Shaping an antibody Fv against a DUF397 domain-containing protein

The target, a DUF397 domain-containing protein: MNKNDLDPAWLEEQLARAEWQTASSGGTNCVEVAFLDSAIVAIRDSKNQHKPPHIFDDAEYDAFVDGIMRGKLRRA

The starting antibody Fv: VH: EVKLVESGGGLVQPGGSLKLSCAASGITFSSNDMSWVRQTPEKRLEWVAYINKDGSRKYYPDTVKGRFTISRDNAKNSLYLQMSSLRSEDTAMYYCARNLSLYPFRGGMDVWGAGTTVTVSS VL: DIQMTQSPSSLSASLGGKVTITCKASQDTFKFVAWYQHKPGKGPRLLIQYADKLRPDIPSRFTGSGSGRDYSFSISNLEPEDIAIYYCLQAWSDPTFGGGTQLEIK

Folding the sequences together gives this model.
């Protein structure tokens, strides 16, 4: 899946029906993730939902998660 | 025939205020998201305001946020732009336009008026 | 904000010829790009949406293409009515326009 080859009408429909998930509980989270068809992942700021999400393929998202699990993306 | 007609432009001094109007006909106005877009003297087009069909959501670029307010009166098929704290860089032809998408902007803007001129000068 | 860099700023071409205008985005726009024609005294006219989808009443001599950050627009079989300023618009994020291209027919 090359995210640059996505059909824009398809992407618009996917985002319109996306099921957004959060890692935090309550009303304080700022990061939401949606798993779209064709192994596409969307990530957005929950406080700026009119702004476009960031779009990733499954390889990009899996590398990010794997890095976190291995401790590579630790904040100071 | 779908038609948008802007009015209310004019000459105003810096720091002044002006209210633009846009009258819509030939469409079900209350079913449409709307935007204001301006063309500067340098011929650049800049989006300046968005309002969804029931007026519950409004968005602005940082260049006008806090100074411009978009509003609509669906009973009168009218769109408005209240401009305040005007600056020389706000000098432009202002257009109202209909958005084509259920999500802001993505389908573009298909119907535009002919514009109304705002000149901000000492 | 996503910046659209449009080239060229002006061009001159012969009747019946072909011209191509490009827009480069500062970020991926996922083909949410529109192309407009603007003539004096009128509002802009939407020609193409979604990078390559021609609006219903627009002649097929207008075409669009591109993906990612790189988008192109072409007019073939140029006619005198094509004298105008042309703009790209990215509509993935808060909309931003290219700087425009003035087309002249010599």
């Amino acid at each position: 899946m090359n995210k640059n080859d996505l059909d824009p009408a398809w992407l618009e429909e996917q985002l319109a029906r996306a099921e957004w998930q959060t890692a935090s509980s309550g009303g304080t989270n700022c990061v939401e993730v949606a798993f779209l068809d064709s192994a596409i992942v969307a990530i957005r700021d929950s406080k700026n939902q009119h702004k476009p999400p960031h779009i990733f393929d499954d390889a990009e998202y899996d590398a990010f998660v794997d890095g976190i699990m291995r401790g590579k993306l630790r904040r100071a | 025939e779908v038609k948008l007609v802007e009015s209310g432009g004019g000459l105003v001094q810096p720091g002044g205020s002006l209210k633009l109007s846009c009258a819509a006909s030939g469409i079900t106005f209350s079913s449409n998201d709307m935007s204001w877009v301006r063309q500067t003297p340098e011929k650049r087009l800049e989006w300046v305001a968005y309002i969804n069909k029931d007026g519950s959501r409004k968005y602005y670029p940082d260049t006008v946020k806090g100074r411009f307010t978009i509003s609509r009166d669906n009973a009168k098929n009218s769109l408005y732009l209240q401009m305040s704290s005007l600056r020389s860089e706000d000098t432009a032809m202002y257009y109202c336009a209909r958005n084509l998408s259920l999500y802001p902007f993505r389908g573009g803007m298909d119907v535009w008026g002919a514009g109304t001129t705002v000149t901000v000068s000492s | 904000d996503i910046q659209m860099t449009q080239s060229p700023s002006s061009l001159s071409a012969s009747l019946g010829g072909k011209v191509t205008i490009t827009c480069k985005a500062s970020q991926d726009t996922f083909k949410f790009v529109a192309w407009y024609q603007h003539k004096p005294g009128k509002g802009p006219r939407l020609l193409i949406q979604y990078a390559d989808k021609l609006r219903p009443d627009i002649p097929s001599r207008f075409t669009g293409s591109g993906s990612g950050r790189d988008y192109s627009f072409s007019i073939s079989n140029l006619e005198p009515e094509d004298i105008a300023i042309y703009y790209c618009l990215q509509a993935w994020s808060d909309p931003t326009f290219g700087g425009g291209t003035q087309l002249e027919i010599k």

Residues are numbered sequentially along each chain, and those without a heavy-chain or light-chain label belong to the target. All structures and binding effects were predicted by computation, and none was measured.

The site combined a helical stretch, carrying P8, L11, E12 and L15, with the loop from Q49 to P53 and the strand residue I55. At the start, light-chain F30, F32 and Y50 lay against the helical stretch, while light-chain W92 reached across to the loop and strand. Heavy-chain S101 and R106 met E12, heavy-chain Y59 rested on H50, and light-chain D94 formed a salt bridge with K51. Each step was made on the working design, the best one found up to that point.

1. Heavy-chain P104I/light-chain S93D replaced a CDR-H3 proline that had no lasting target contact and a CDR-L3 serine that touched P52. The modelled interface improved, and both mutations entered the working design. The isoleucine packed against H50, the aspartate kept P52 and added a salt bridge to K51, and heavy-chain L102 and Y103 settled onto the helix. Better packing and charge pairing may both have helped, but this step did not separate them.

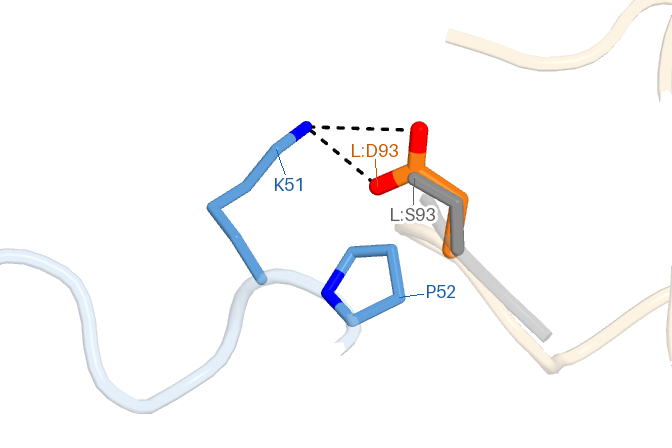
Light-chain S93D beside target K51 and P52, with the old side chain gray, the new one orange and target residues blue. Dashes in these pictures mark polar contacts in a single prediction; only those that persist from model to model count as bonds in the text.

2. Light-chain K31R exchanged a CDR-L1 lysine lying against P8 for another positive residue. The prediction was essentially level, so lysine stayed. Arginine kept the P8 contact and hydrogen-bonded to the backbone of L6, a bond that brought no evident advantage.

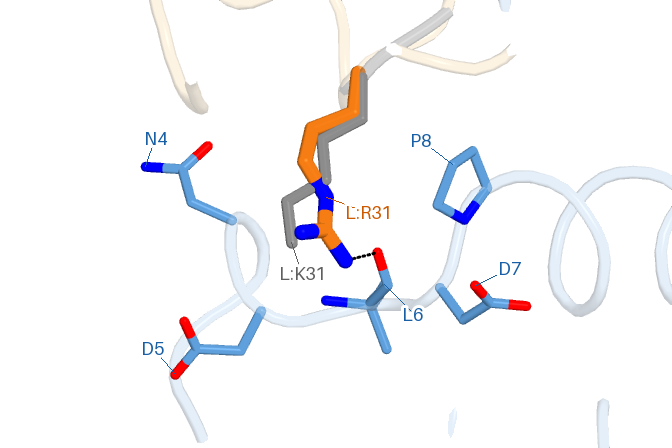
Light-chain K31R with the target stretch from N4 to P8.

3. Heavy-chain G107D/light-chain F30N altered a CDR-H3 glycine that grazed E12 and a CDR-L1 phenylalanine packed against K3 and L11. The pair came out far behind in the prediction and was discarded. Aspartate placed a negative charge near E12, while asparagine only brushed P8. Charge repulsion and lost hydrophobic packing were both plausible causes.

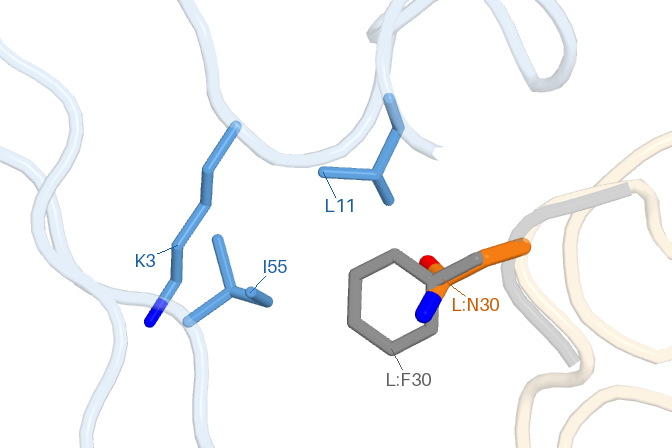
Light-chain F30N with target K3, L11 and I55.

4. Light-chain F30M replaced the same phenylalanine, on K3 and L11, with a flexible nonpolar side chain. This design came out ahead in the prediction and became the working design. Methionine touched only K3, but light-chain K31 and S67 now packed against N4, and the lysine also hydrogen-bonded to its backbone. The benefit probably came from a closer fit of these neighbors.

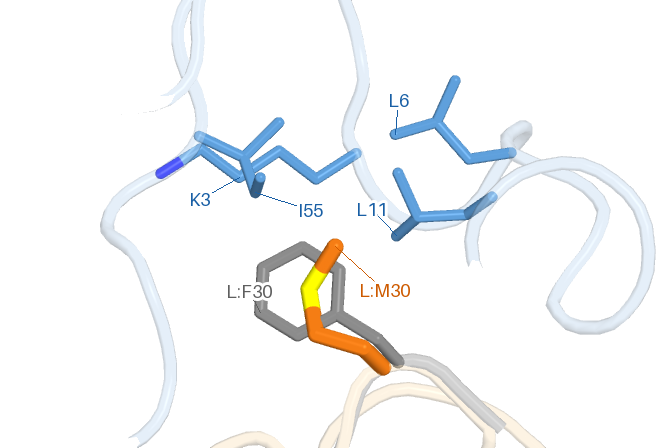
Light-chain F30M with target K3, L6, L11 and I55.

5. Heavy-chain R106S shortened a CDR-H3 arginine that lay along E12 and hydrogen-bonded to the backbone of H50. The modelled interface deteriorated, and arginine was retained. Serine made its own hydrogen bond to E12 but did not reach H50, and heavy-chain Y103 lost its hold on E12 and A16. The long arginine may have braced CDR-H3 between the target's helix and loop.

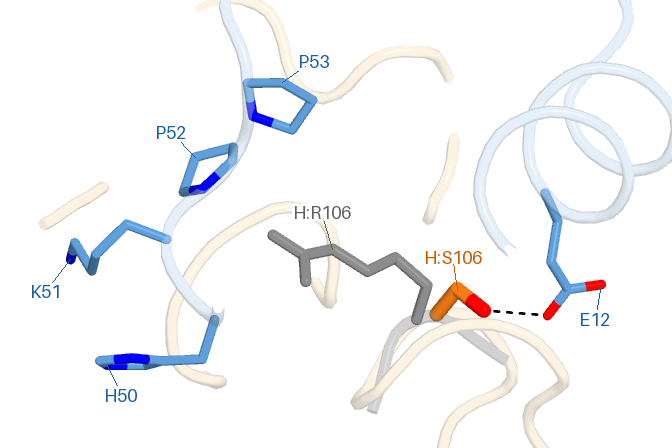
Heavy-chain R106S with target E12 and the loop from H50 to P53.

6. Heavy-chain Y59H/F105W exchanged aromatic residues in CDR-H2 and CDR-H3, both resting on H50. With the modelled interface about as good as before, neither mutation was adopted. Both new rings still met H50, although light-chain D1 lost a salt bridge to K51. The histidine apparently accepted rings of different sizes around it.

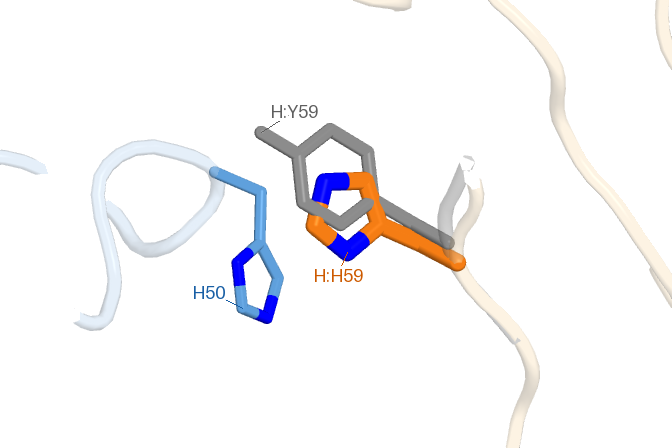
Heavy-chain Y59H beside target H50.

7. Heavy-chain I104L moved the branch point of another side chain packed against H50. It made no appreciable difference to the prediction, and isoleucine stayed. Leucine also packed on H50, suggesting that either shape served, even though heavy-chain Y103 lost a hydrogen bond to R44.

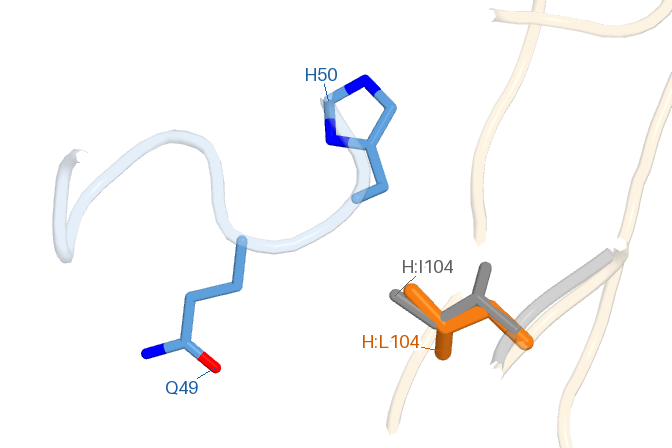
Heavy-chain I104L beside target Q49 and H50.

8. Heavy-chain Y103N/G107A changed a CDR-H3 tyrosine and the glycine near E12. The tyrosine had covered E12, L15 and A16, hydrogen-bonded to R44 and the Q49 backbone, and bonded to E12 through its own backbone. The variant fell behind in the prediction and was dropped. Asparagine stayed on the helix but reached neither R44 nor Q49, alanine only grazed E12, and heavy-chain R106 lost its bond to H50. Either the shorter reach or the loss of glycine's flexibility could have been responsible.

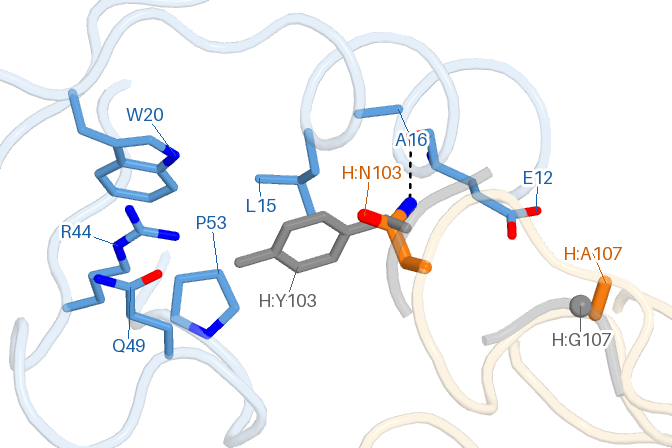
Heavy-chain Y103N/G107A with target residues including E12, L15, A16, R44 and Q49.

9. Heavy-chain L102P/I104E replaced a leucine that packed against E12 and E13, its backbone bonded to E12, and the isoleucine on H50. The modelled interface deteriorated, so neither was kept. Proline extended the packing to A16 but, having no backbone NH, could not donate a hydrogen bond. Glutamate merely skimmed Q49 and H50, and heavy-chain Y103 lost its bonds to R44 and Q49. Either mutation might have unsettled CDR-H3.

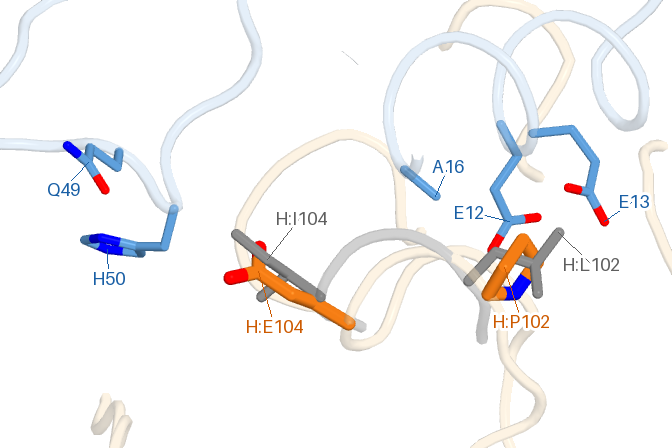
Heavy-chain L102P/I104E with target E12, E13, A16, Q49 and H50.

10. Heavy-chain Y59L put an aliphatic side chain in place of the tyrosine on H50. The two designs came out about even in the prediction, and tyrosine remained. Leucine preserved the contact, which suggested that an aromatic ring was not required here.

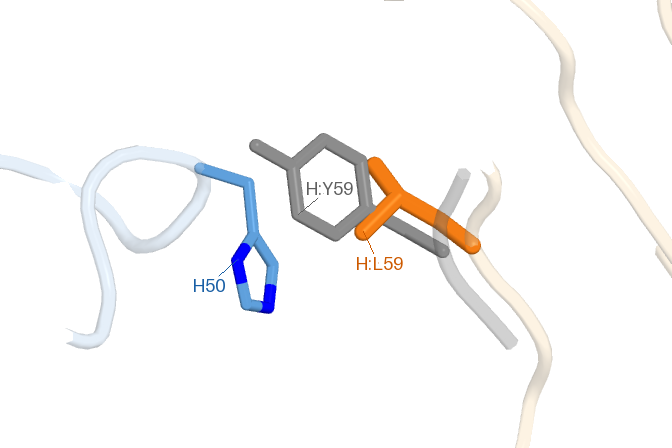
Heavy-chain Y59L beside target H50.

11. Light-chain D93N neutralized the aspartate that paired with K51 and touched P52. The modelled interface neither improved nor deteriorated noticeably, and aspartate stayed. Asparagine kept P52 without the salt bridge, while light-chain D1 parted from K51 and light-chain W92 from L15. This charge seemed dispensable, perhaps because light-chain D94 still paired with K51.

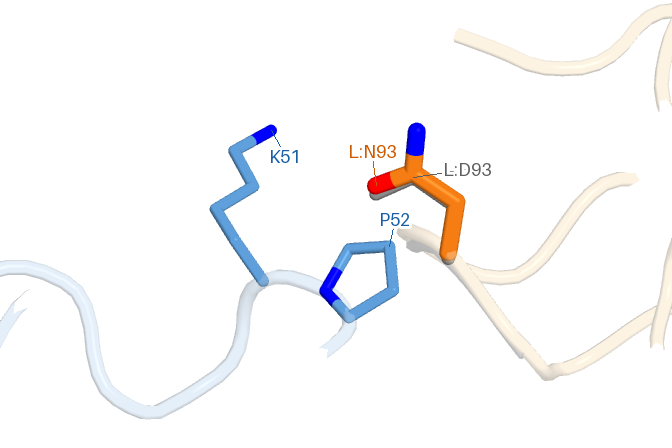
Light-chain D93N beside target K51 and P52.

12. Light-chain D28L placed a hydrophobic residue where a CDR-L1 aspartate had brushed N4. The prediction hardly moved, and the mutation was not carried forward. Leucine made equally little contact, as might be expected at the rim of an interface, although light-chain K31 and S67 stopped packing against N4.

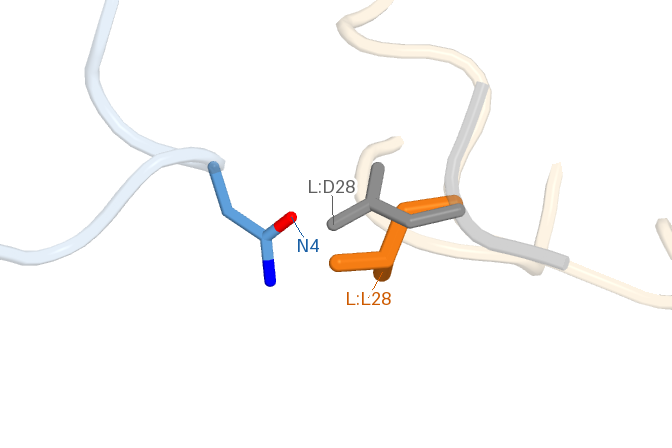
Light-chain D28L beside target N4.

13. Heavy-chain F105L/light-chain Y50S removed a phenylalanine on H50 and a CDR-L2 tyrosine that covered P8 and A9 and hydrogen-bonded to E12. The modelled interface deteriorated sharply, and both rings were retained. Leucine found no stable contact, serine touched only P8, and heavy-chain Y103 lost its bonds to R44 and Q49. Losses at both the helix and the loop may have contributed.

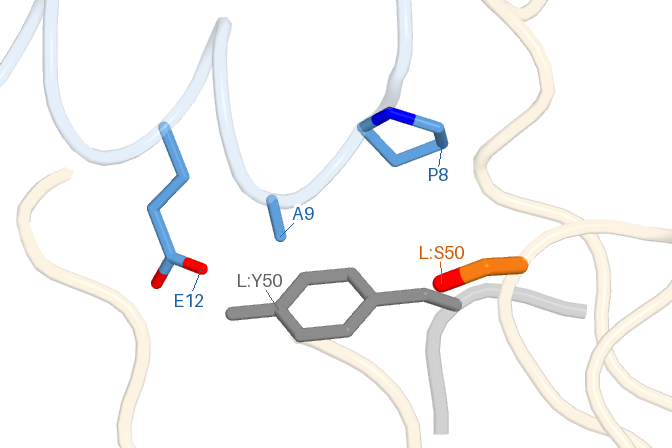
Light-chain Y50S with target P8, A9 and E12.

14. Heavy-chain Y103R changed only the tyrosine that stretched from E12, L15 and A16 to R44 and Q49. It came out far behind in the prediction and was set aside. Arginine touched just A16, and heavy-chain L102 and R106 lost their packing on the helix, although heavy-chain S101 gained a bond to E12. A flexible cation probably could not reproduce the ring's fit, and may have been unwelcome near R44.

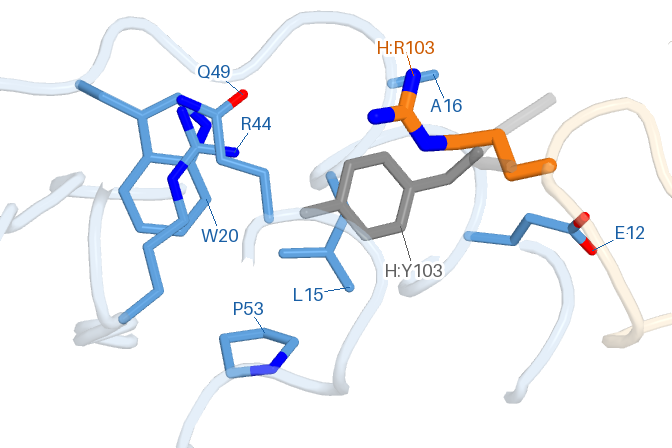
Heavy-chain Y103R with target residues including E12, L15, A16, W20 and R44.

15. Heavy-chain Y59S substituted a small polar residue for the tyrosine against H50. A large deterioration of the modelled interface followed, so tyrosine stayed. Serine had no lasting target contact, heavy-chain L102 lost E13, and heavy-chain Y103 lost L15 and R44. Since histidine and leucine had been tolerated, the position appeared to need enough bulk to reach H50.

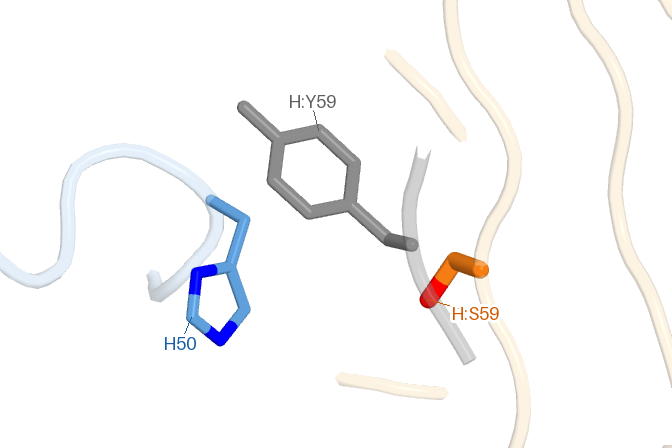
Heavy-chain Y59S beside target H50.

16. Heavy-chain G107K introduced a positive side chain at the glycine that grazed E12. The design came out behind in the prediction, and glycine was kept. Lysine formed no salt bridge with E12, and heavy-chain Y103 lost its E12 packing and its bonds to R44 and Q49. Together with steps 3 and 8, this suggested that a side chain here disturbed CDR-H3 whatever its charge, though only lysine was tested alone.

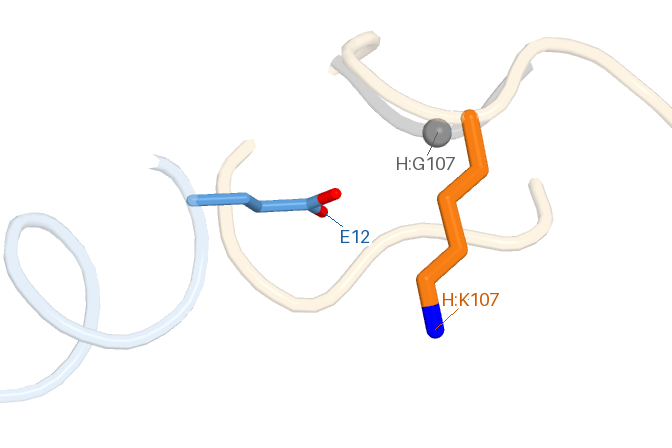
Heavy-chain G107K beside target E12.

17. Heavy-chain Y103K/R106M replaced the tyrosine linking the helix to R44 and Q49 and the arginine linking E12 to H50. The modelled interface deteriorated, and the pair was rejected. Lysine only brushed A16, and methionine only H50. Heavy-chain I104 moved from H50 to L15, and heavy-chain F105 gained E12 and L15, a rearrangement that may have partly offset the lost links.

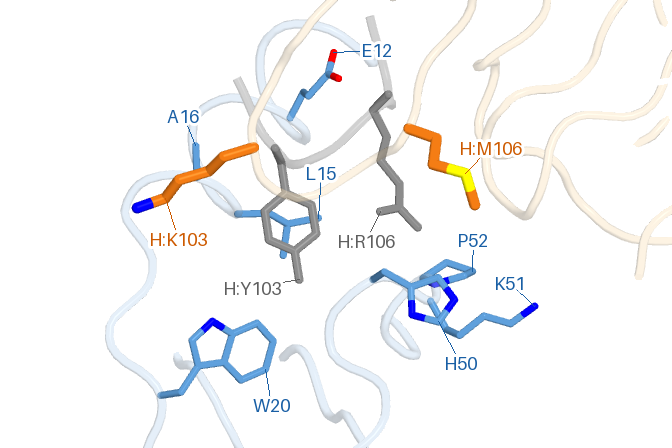
Heavy-chain Y103K/R106M with target residues including E12, L15, A16 and H50.

18. Light-chain Y50T shortened the tyrosine that lay over P8 and A9 and bonded to E12. The variant fell far behind in the prediction and was not kept. Threonine held only P8, and light-chain K31 lost its packing against N4. As with serine in step 13, a hydroxyl on a short side chain apparently could not reach E12.

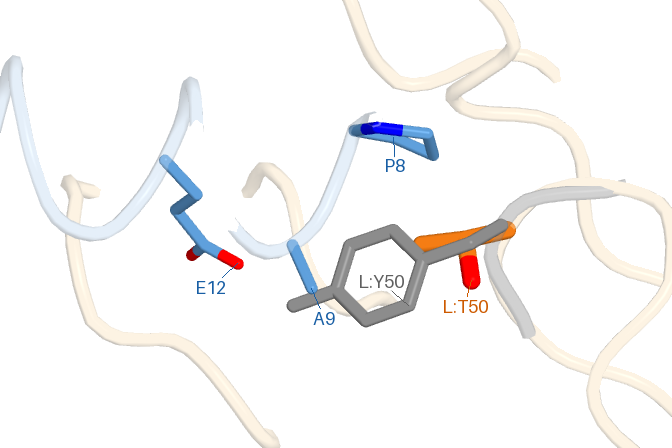
Light-chain Y50T with target P8, A9 and E12.

The best design overall was that of step 4, carrying heavy-chain P104I and light-chain F30M/S93D. It came out far ahead of the start in the prediction, and its interface was modelled with confidence.

Its sequence: VH: EVKLVESGGGLVQPGGSLKLSCAASGITFSSNDMSWVRQTPEKRLEWVAYINKDGSRKYYPDTVKGRFTISRDNAKNSLYLQMSSLRSEDTAMYYCARNLSLYIFRGGMDVWGAGTTVTVSS VL: DIQMTQSPSSLSASLGGKVTITCKASQDTMKFVAWYQHKPGKGPRLLIQYADKLRPDIPSRFTGSGSGRDYSFSISNLEPEDIAIYYCLQAWDDPTFGGGTQLEIK

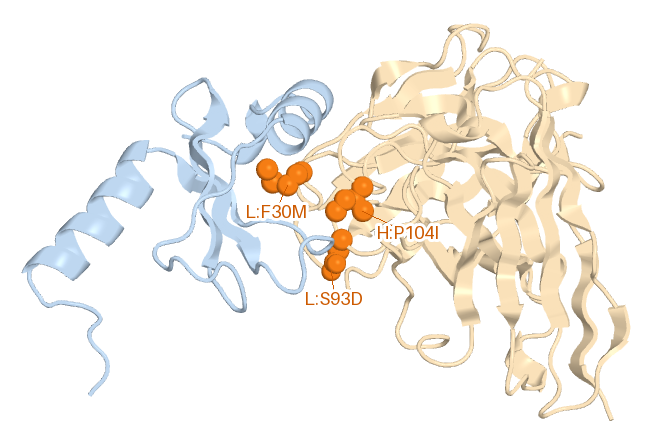
The whole final complex, with the target pale blue, the binder pale orange and the side chains that differ from the start as orange spheres.

The predictions favored a binder that held the helix around E12 and the loop around H50 together. Tyrosine was preferred at heavy-chain 103, where it spanned both, and at light-chain 50, where it covered P8 and A9 and bonded to E12. Arginine at heavy-chain 106 also linked helix and loop. Heavy-chain L102 and light-chain F32 and W92 supplied further packing, although the last two were never varied.

Around H50, the predictions favored a sizeable side chain at heavy-chain 59, and accepted isoleucine or leucine at heavy-chain 104 and phenylalanine or tryptophan at heavy-chain 105. Methionine was the best residue tried at light-chain 30. Acidic light-chain residues surrounded K51, but the charge at light-chain 93 was optional. The changes predicted to be worth avoiding were small polar residues at heavy-chain 59 or 106 or light-chain 50, a positive residue at heavy-chain 103, and probably any side chain in place of heavy-chain G107.